# Designing a nanobody against a bacterial GIY-YIG domain-containing protein

Target, a bacterial GIY-YIG domain-containing protein: MDAKRSVYVLQSAVDATRYYTGLTSNVAARRAAHNAGQCTHTASGRPWKVIVILKFLDEDRALRFERYLKSGSGCAFAKRHFR

Starting nanobody (numbered sequentially, like the target): QVQLQESGGGLVQAGGSLRLSCAAAGRSISTYNVGWFRQAPGKEREFVGTMSSSGGSTYYADSVKGRFIISRDNAKNTVYLQMNSLKPEDTAVYYCAAFRNSRGSSVPEFYWGQGTQVTVSS

Predicted structure:
């Protein structure tokens, strides 16, 4: 069973102000699912390109960091450093 | 929950056709989105195509669009990839995948087959 150890950030190709943050075991496969319209939150912003991949050696650390990036302080961090 | 096994790979000349099968066991494939991916030696695994669980929505990589067709037969619990007008660049190990929006961490995000080798000679 592949553990979710990659935190990734997508940017919409049709609306450059739109970003999506996720956690996955396989970034290429998950991006393909987003671009196939198989994820409701990202369907309207297709196509998406990957702009950041953070691979963690530990699933718990990846989960905590994804959670952080989705918080108010994490969003500010992401705006400054990823976007 | 679902186990996948690809078959139908082999050696084929450029311009030829080949049909891959992906047999599912353990659960019905009908509730999963399915996809095909491939990996050439020394390259990253790349997306080939996907089909929604409803069967009505397909999406293909530009490099195979118009040449490859995904289908499924829920009664046989099997997914297919029909590959036409094959090129040497299509040489790779082909993997079947099953997936759906996971709500928890108790099940795998993606279920993968073992892969089947396709070799297209010029």
């Amino acid at each position: 069973m592949d553990a979710k150890r990659s935190v990734y950030v997508l940017q919409s190709a049709v609306d450059a102000t739109r970003y999506y943050t996720g956690l996955t075991s396989n970034v290429a496969a998950r991006r393909a699912a987003h671009n196939a319209g198989q994820c409701t939150h990202t369907a309207s912003g297709r196509p998406w390109k990957v702009i950041v991949i953070l691979k963690f050696l530990d699933e718990d650390r990846a989960l905590r960091f994804e959670r952080y990036l989705k918080s108010g302080s994490g969003c500010a961090f992401a705006k400054r450093h990823f976007r | 929950q679902v186990q996948l096994q690809e078959s139908g790979g082999g050696l084929v000349q450029a311009g030829g056709s080949l049909r891959l099968s992906c047999a599912a066991a353990g659960r019905s494939i009908s509730t999963y989105n399915v996809g095909w991916f491939r990996q050439a030696p020394g390259k990253e695994r790349e997306f080939v195509g996907t089909m929604s669980s409803s069967g009505g929505s397909t999406y293909y990589a530009d490099s195979v669009k118009g040449r490859f067709i995904i289908s499924r037969d829920n009664a046989k619990n099997t997914v297919y990839l029909q590959m036409n007008s094959l090129k040497p660049e299509d040489t790779a190990v082909y993997y079947c995948a099953a997936f759906r929006n996971s709500r928890g961490s108790s099940v795998p995000e993606f279920y993968w087959g073992q892969g089947t080798q396709v070799t297209v000679s010029s």

All structures and binding outcomes here are computed predictions, with no assay behind them.

Design 1. The starting nanobody, our first reference, receives glycine in place of Ser52, asparagine in place of Ser54, phenylalanine in place of Pro108 and tyrosine in place of Glu109. Ser52 grazes the target's Gln38, while Ser54 and Pro108 make no steady contact. Glu109, in CDR3, packs against the target's Lys4 and Thr24, hydrogen bonds to its Thr24 and Ser25, and forms a salt bridge with its Arg30. The set is expected to reduce affinity greatly, and no reliable pose emerges. Losing the glutamate's charge is one plausible cause.

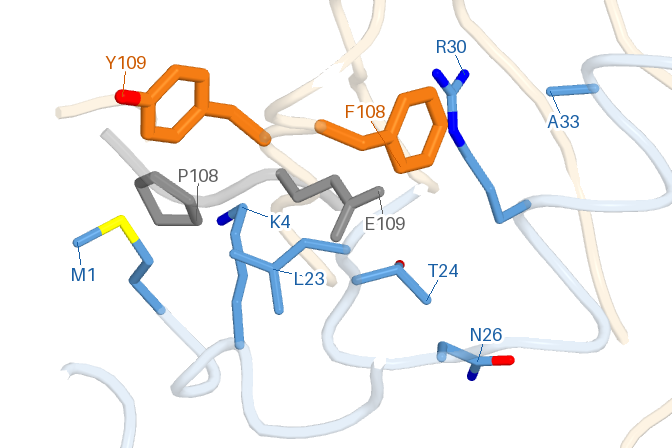
Tyr109 and Phe108 near the target's Lys4, Thr24 and Arg30, with old side chains gray, new ones orange and target residues blue. The close-ups each come from a single predicted structure, whose polar contacts are dashed; the text follows the consensus of the predictions, so the two can differ.

Design 2. Phenylalanine goes in place of Tyr59, a CDR2 residue resting against the target's helical Asn35 and Ala36, and glutamate in place of Ser106, which has no steady partner. The calculation strongly disfavors the pair and cannot place the nanobody with confidence. Either the missing hydroxyl or the added charge could be responsible.

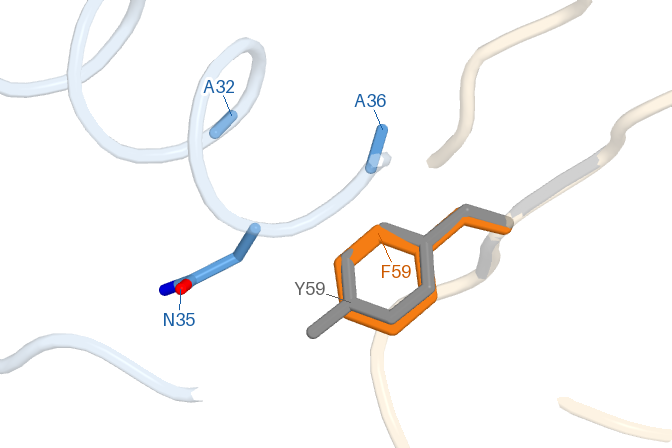
Phe59 overlaid beside the target's Ala32, Asn35 and Ala36.

Design 3. Leucine in place of Tyr59 changes the same helix contact, alongside isoleucine in place of Pro108, which lacks a lasting contact. This design comes out far behind in the prediction, without a dependable pose. Leucine may cover the helix less well than a flat ring, and removing proline may loosen CDR3.

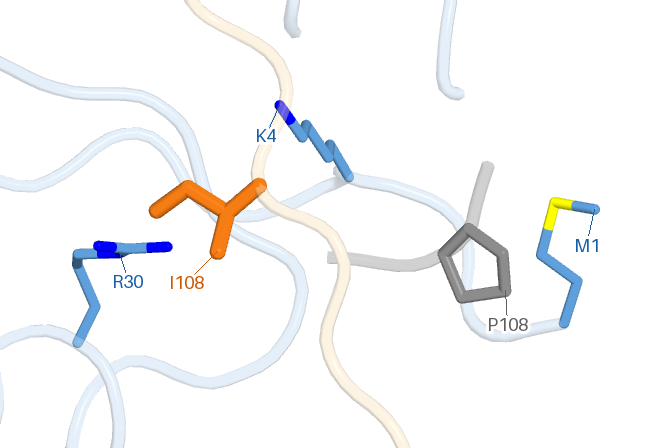
Ile108 overlaid near the target's Met1, Lys4 and Arg30.

Design 4. The replacements are alanine in place of Thr50, isoleucine in place of Tyr59, tyrosine in place of Pro108 and glutamine in place of Glu109. Thr50 hydrogen bonds to the target's Gln38, Tyr59 lies on the helix, and Glu109, next to the unengaged Pro108, pairs with the target's Arg30. The result is computed to be highly unfavorable, and the pose is uncertain. Alanine lacks a hydroxyl and glutamine a charge, so two polar anchors may fail together.

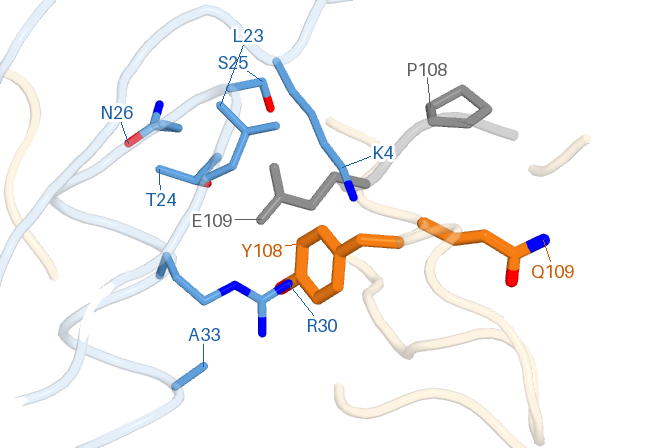
Tyr108 and Gln109 overlaid near the target's Thr24, Ser25 and Arg30.

Design 5. This design has threonine in place of Met51, glutamine in place of Phe99, tyrosine in place of Asn101 and glutamine in place of the salt-bridging Glu109. Phe99 packs against the target's Ala33 and Gln38. Met51 and Asn101 only brush that glutamine, and Asn101 also the target's Arg30. Predicted affinity drops sharply, with no trustworthy pose. Neutralizing position 109 is again a suspect, as is losing the ring at 99.

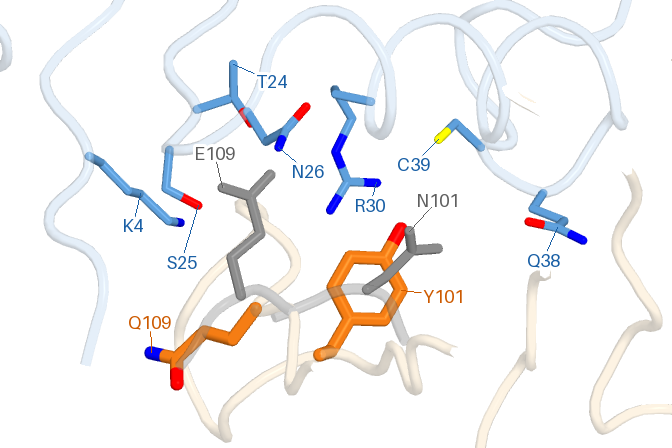
Gln109 and Tyr101 overlaid near the target's Arg30 and Gln38.

Design 6. Threonine is put in place of CDR1's Asn33, which leans on the target's Gln38, and leucine in place of Phe110, which covers the target's Asn26, Ala29 and Arg30. The pair is heavily disfavored by the calculation, which finds no convincing pose. Both new side chains may fit their patches less closely.

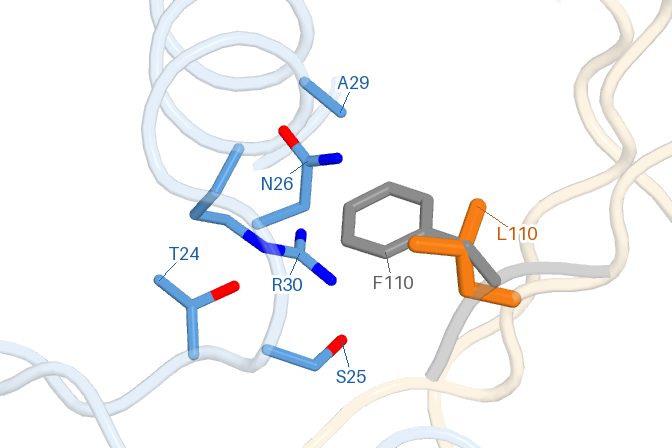
Leu110 overlaid by the target's Asn26, Ala29 and Arg30.

Design 7. Here we have tyrosine in place of Asn33, aspartate in place of Ser57, leucine in place of Phe99 and tryptophan in place of Phe110. On the target, Asn33 and Phe99 meet Gln38, Ser57 skims Ala36, and Phe110 lies over Ala29 and Arg30. The design falls far behind in the prediction and has no secure pose. The larger rings may crowd the interface.

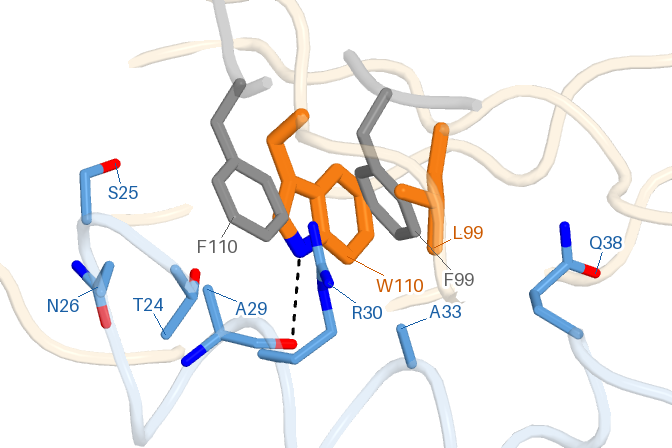
Trp110 and Leu99 near the target's Ala29, Arg30, Ala33 and Gln38.

Design 8. Threonine in place of Ser57, at the fringe of the target's Ala36, accompanies tyrosine in place of Glu109, the partner of the target's Thr24, Ser25 and Arg30. A large reduction in affinity is expected, and the pose is unresolved. Because the threonine is a mild change, suspicion falls mainly on the lost carboxylate.

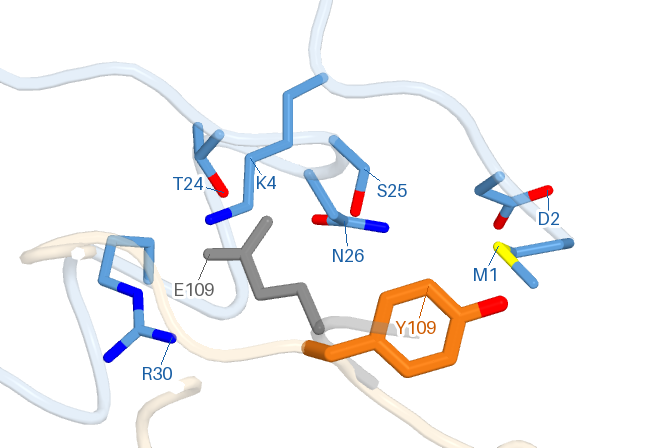
Tyr109 overlaid near the target's Thr24, Ser25 and Arg30.

Design 9. Histidine goes in place of Phe99, which contacts the target's Ala33 and Gln38, and aspartate in place of Val107, which touches nothing consistently. The pair is expected to enhance affinity and becomes the reference. The pose shifts, and His99 both packs against and hydrogen bonds to the target's Gln38. Asp107 forms a salt bridge with the target's Arg30, hydrogen bonds to its Tyr8 and Tyr20, and reaches its Lys4 through the backbone. The binder's Ser102 now pairs backbone to backbone with the target's Gln38 and Thr40 and packs against its Cys39, while Glu109 releases the target's Thr24 and the Ser25 backbone. The new polar network probably outweighs these losses, though neither replacement can be credited alone.

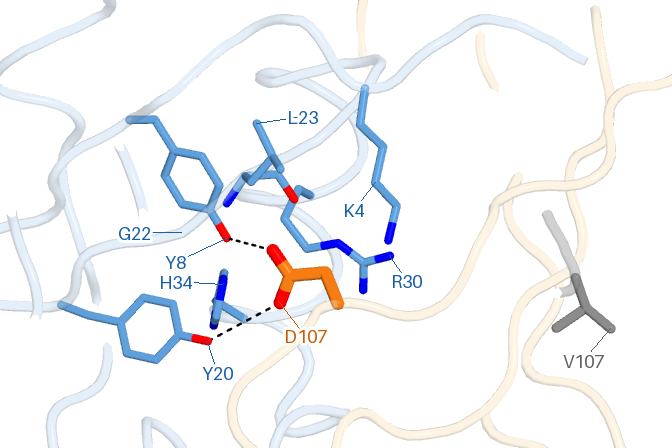
Asp107 among the target's Lys4, Tyr8, Tyr20 and Arg30, with the earlier binder overlaid.

Design 10. Lysine in place of Tyr59 alters the contact with the target's Asn35 and Ala36, and histidine in place of Asn101 alters a glancing one with its Gln38. This is computed to be very unfavorable, with no reliable placement, so design 9 remains the reference. A flexible, charged chain may be a poor substitute for the ring.

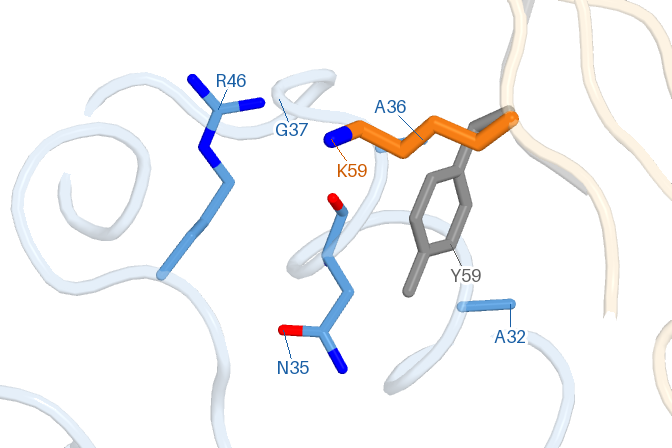
Lys59 overlaid near the target's Asn35, Ala36 and Arg46.

Design 11. CDR3 receives methionine in place of Ser102, glutamine in place of Arg103, alanine in place of Ser105 and tyrosine in place of Ser106. Ser102 holds the backbone pairing, Arg103 grazes the target's Thr40 and His41, Ser105's backbone hydrogen bonds to the target's Lys70, and Ser106 is unengaged. The calculation favors the set, making it the reference. Met102 keeps the pairing and packs against the target's Tyr20, Arg30 and Cys39, while the other three touch little or nothing. Ser52 gains a hydrogen bond to the target's Gln38, but the bonds to its Lys70, Tyr8 and Tyr20 disappear. Methionine's longer reach may explain the gain, although it is not tested alone.

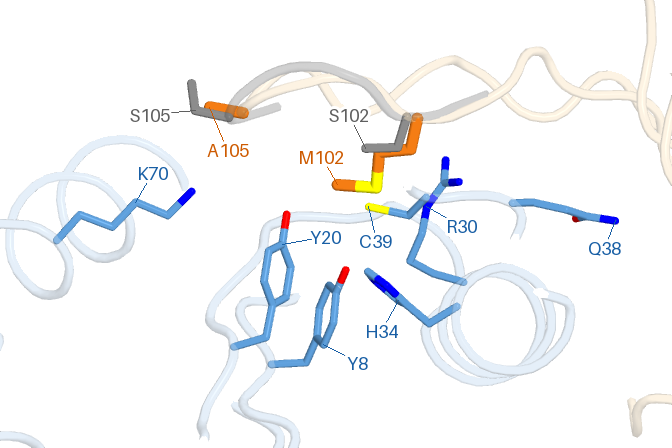
Met102 and Ala105 with the target's Tyr20, Arg30, Cys39 and Lys70.

Design 12. This design carries glutamate in place of Tyr59, aspartate in place of Asn101, asparagine in place of Ala105 and tyrosine in place of Pro108. Tyr59 rests on the helix, Asn101 and Ala105 skim the target's Gln38 and Lys70 respectively, and Pro108's backbone now hydrogen bonds to the target's Arg30. It lands far behind in the prediction, without a credible pose. Losing the ring at 59 or the proline's rigidity could account for this.

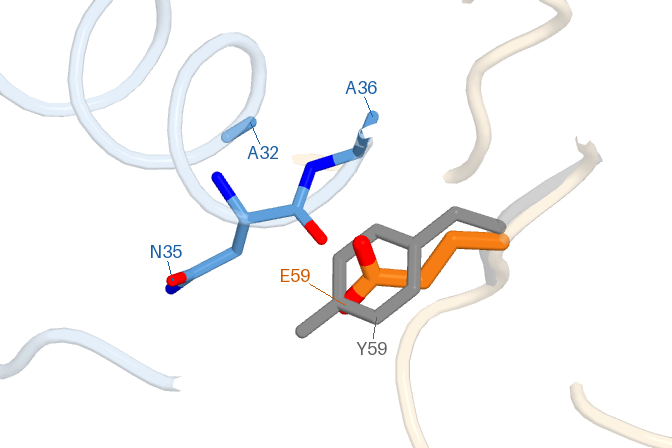
Glu59 overlaid beside the target's Ala32, Asn35 and Ala36.

Design 13. Serine in place of Asn33 and valine in place of Tyr59 change the residues lying against the target's Gln38 and its Asn35 and Ala36, respectively. The pair is expected to reduce affinity substantially. Ser33 hardly reaches the glutamine, Val59 retains only the alanine, and Ser52 loses its hydrogen bond. The shorter side chains seem to leave gaps that extra packing by Met102 cannot offset.

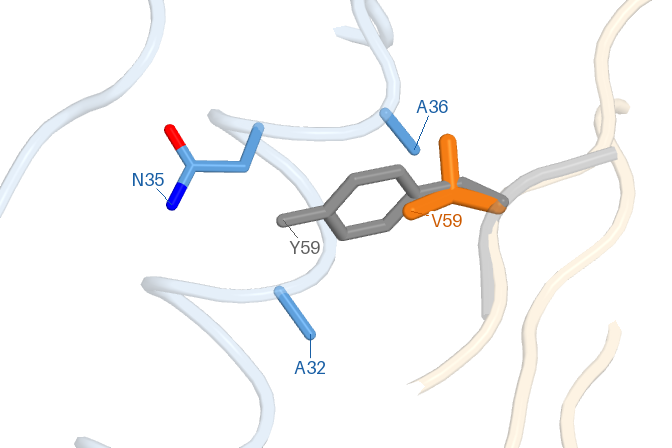
Val59 beside the target's Ala32, Asn35 and Ala36.

Design 14. Asparagine goes in place of Met51 and aspartate in place of Asn101, both old residues making only faint contact with the target's Gln38. This pair comes out ahead of design 11 in the prediction and becomes the reference. Asn51 remains peripheral, Asp101 packs against the glutamine, and Glu109 gains a salt bridge with the target's Lys4. These contacts may explain the gain. The same aspartate appears in design 12, suggesting that its companions cause the trouble there.

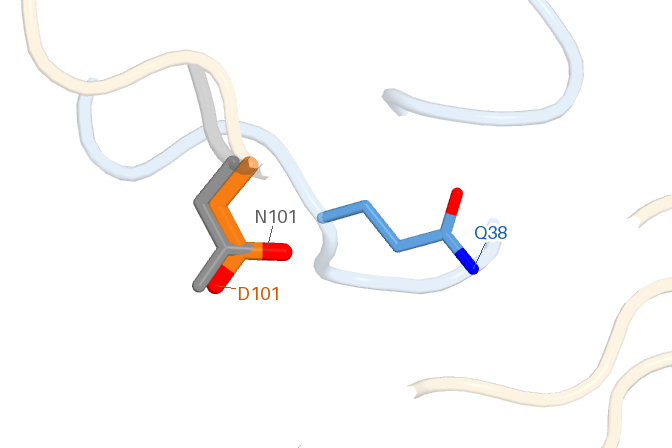
Asp101 next to the target's Gln38.

Design 15. Tryptophan in place of Tyr59, on the target's Asn35 and Ala36, comes with arginine in place of Tyr106, which just brushes the target's Lys4. The calculation disfavors this by a wide margin. Trp59 packs only against the alanine, and Arg106 grazes the target's Leu63. Despite some new contacts elsewhere, Asp101 loses its packing on the target's Gln38, and Asp107 its hold on the target's Lys4 and Thr24. Either the bulkier ring or a positive charge near this basic patch might unsettle CDR3.

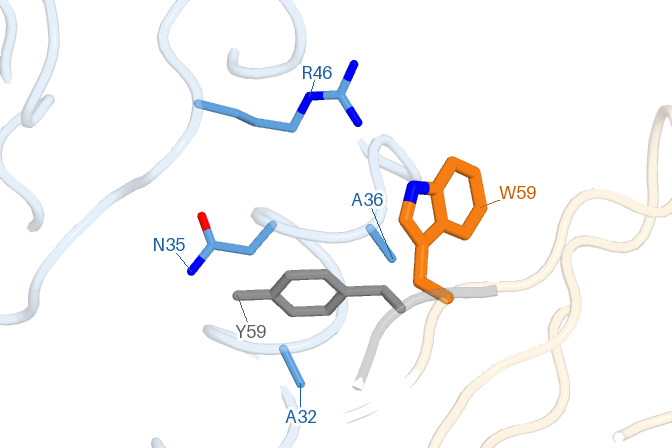
Trp59 near the target's Asn35, Ala36 and Arg46.

Design 16. The replacements are asparagine in place of Gly104, which skims the target's Tyr20 and His41, and tryptophan in place of Tyr106, at the edge of its Lys4. They are computed to be strongly unfavorable. Neither makes a substantial contact, while Met102 loses its backbone pairing with the target's Thr40, and Asp101 and Asp107 also lose contacts. Glycine may permit a loop shape that asparagine does not, though the tryptophan could contribute.

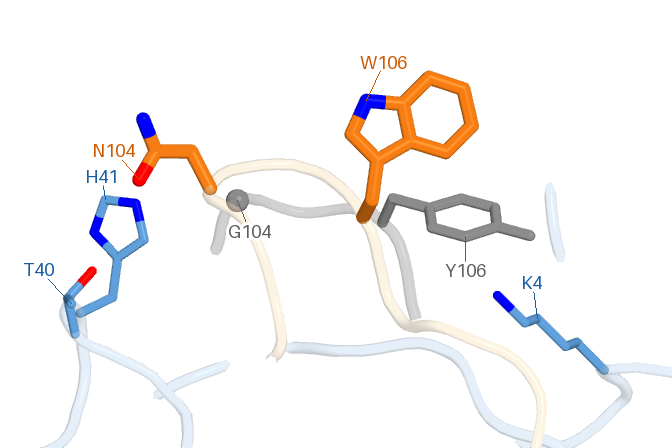
Asn104 and Trp106 with the target's Lys4, Thr40 and His41.

Design 17. This design has aspartate in place of Asn33, lysine in place of Tyr59, valine in place of Asp107 and tyrosine in place of Phe110. On the target, Asn33 meets Gln38, Tyr59 meets Asn35 and Ala36, Phe110 covers Ala29 and Arg30, and Asp107 now engages Lys4, Leu23, Thr24 and Arg30. A steep fall in affinity is expected, and no confident pose results. Disturbing so many contact points probably adds up.

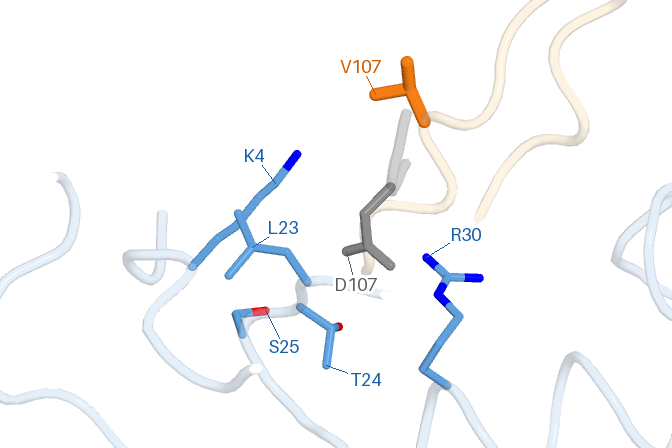
Val107 overlaid near the target's Lys4, Leu23, Thr24 and Arg30.

Design 18. Serine in place of Met102 and valine in place of Asp107 restore two starting residues. Met102 lies along the target's Gln38, Cys39 and Thr40, and Asp107 bonds to its Lys4, Thr24 and Arg30. The design comes out behind in the prediction. Ser102 preserves the backbone pairing and the cysteine contact, but Val107 merely packs against the arginine. The lost salt bridge and hydrogen bonds at 107 are the likelier cause.

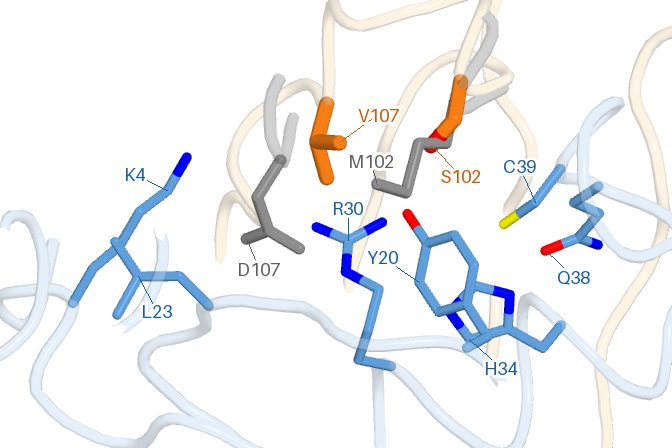
Ser102 and Val107 among the target's Lys4, Arg30, Gln38 and Cys39.

Design 19. Glutamate goes in place of Asp101, which packs against the target's Gln38, and leucine in place of Phe110, which covers its Ala29 and Arg30. The pair is strongly disfavored by the calculation. Leu110 keeps both contacts and adds the target's Asn26, but Glu101 scarcely meets the glutamine and Met102 loses its backbone pairing. The longer acid may displace the loop, or leucine may support it less well.

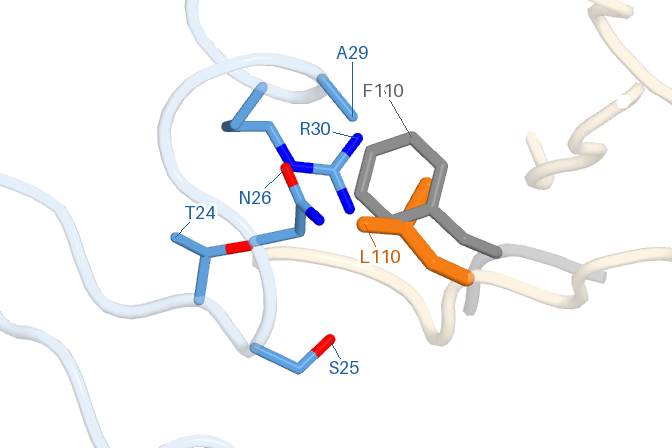
Leu110 against the target's Asn26, Ala29 and Arg30.

The best design overall is design 14, which is computed to be far more favorable than the start and has a confidently predicted interface. It carries Asn51, His99, Asp101, Met102, Gln103, Ala105, Tyr106 and Asp107.

Its sequence is: QVQLQESGGGLVQAGGSLRLSCAAAGRSISTYNVGWFRQAPGKEREFVGTNSSSGGSTYYADSVKGRFIISRDNAKNTVYLQMNSLKPEDTAVYYCAAHRDMQGAYDPEFYWGQGTQVTVSS

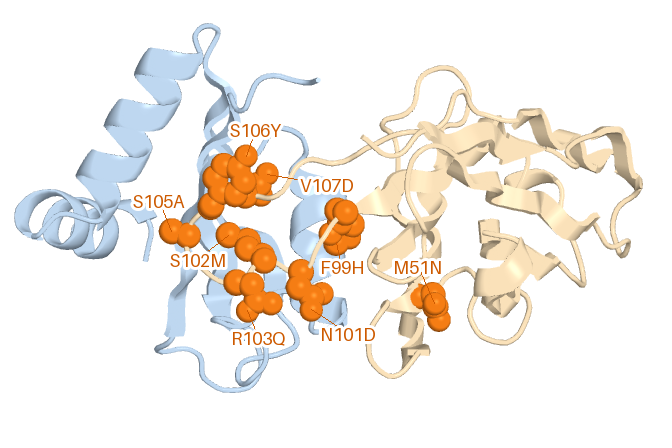
The final complex, with the target pale blue, the binder pale orange and the changed side chains as orange spheres.

The predictions favor a binder that surrounds the target's Gln38 with compact polar groups: Thr50, Ser52 and His99 hydrogen bond to it, and Asn33 and Asp101 pack against it. They also favor a CDR3 whose backbone at position 102, best seen with methionine, pairs with the target's Gln38 and Thr40. The target's basic residues appear to want acids, with Asp107 facing its Arg30 and Glu109 its Lys4. Along the target's helix, from Ala29 to Ala36, the favored surface is aromatic, supplied by Tyr59, Phe110 and the framework's Phe37, Phe47 and Trp112.

The calculations argue against removing either salt-bridging acid or altering Gly104 and Pro108, which may shape the loop. Every design that replaces Asn33, Tyr59 or Phe110 also falls far behind in the prediction, even with similar side chains. Since no replacement is tested alone, these cautions rest on combinations and are firmest where the pattern recurs, as at Tyr59.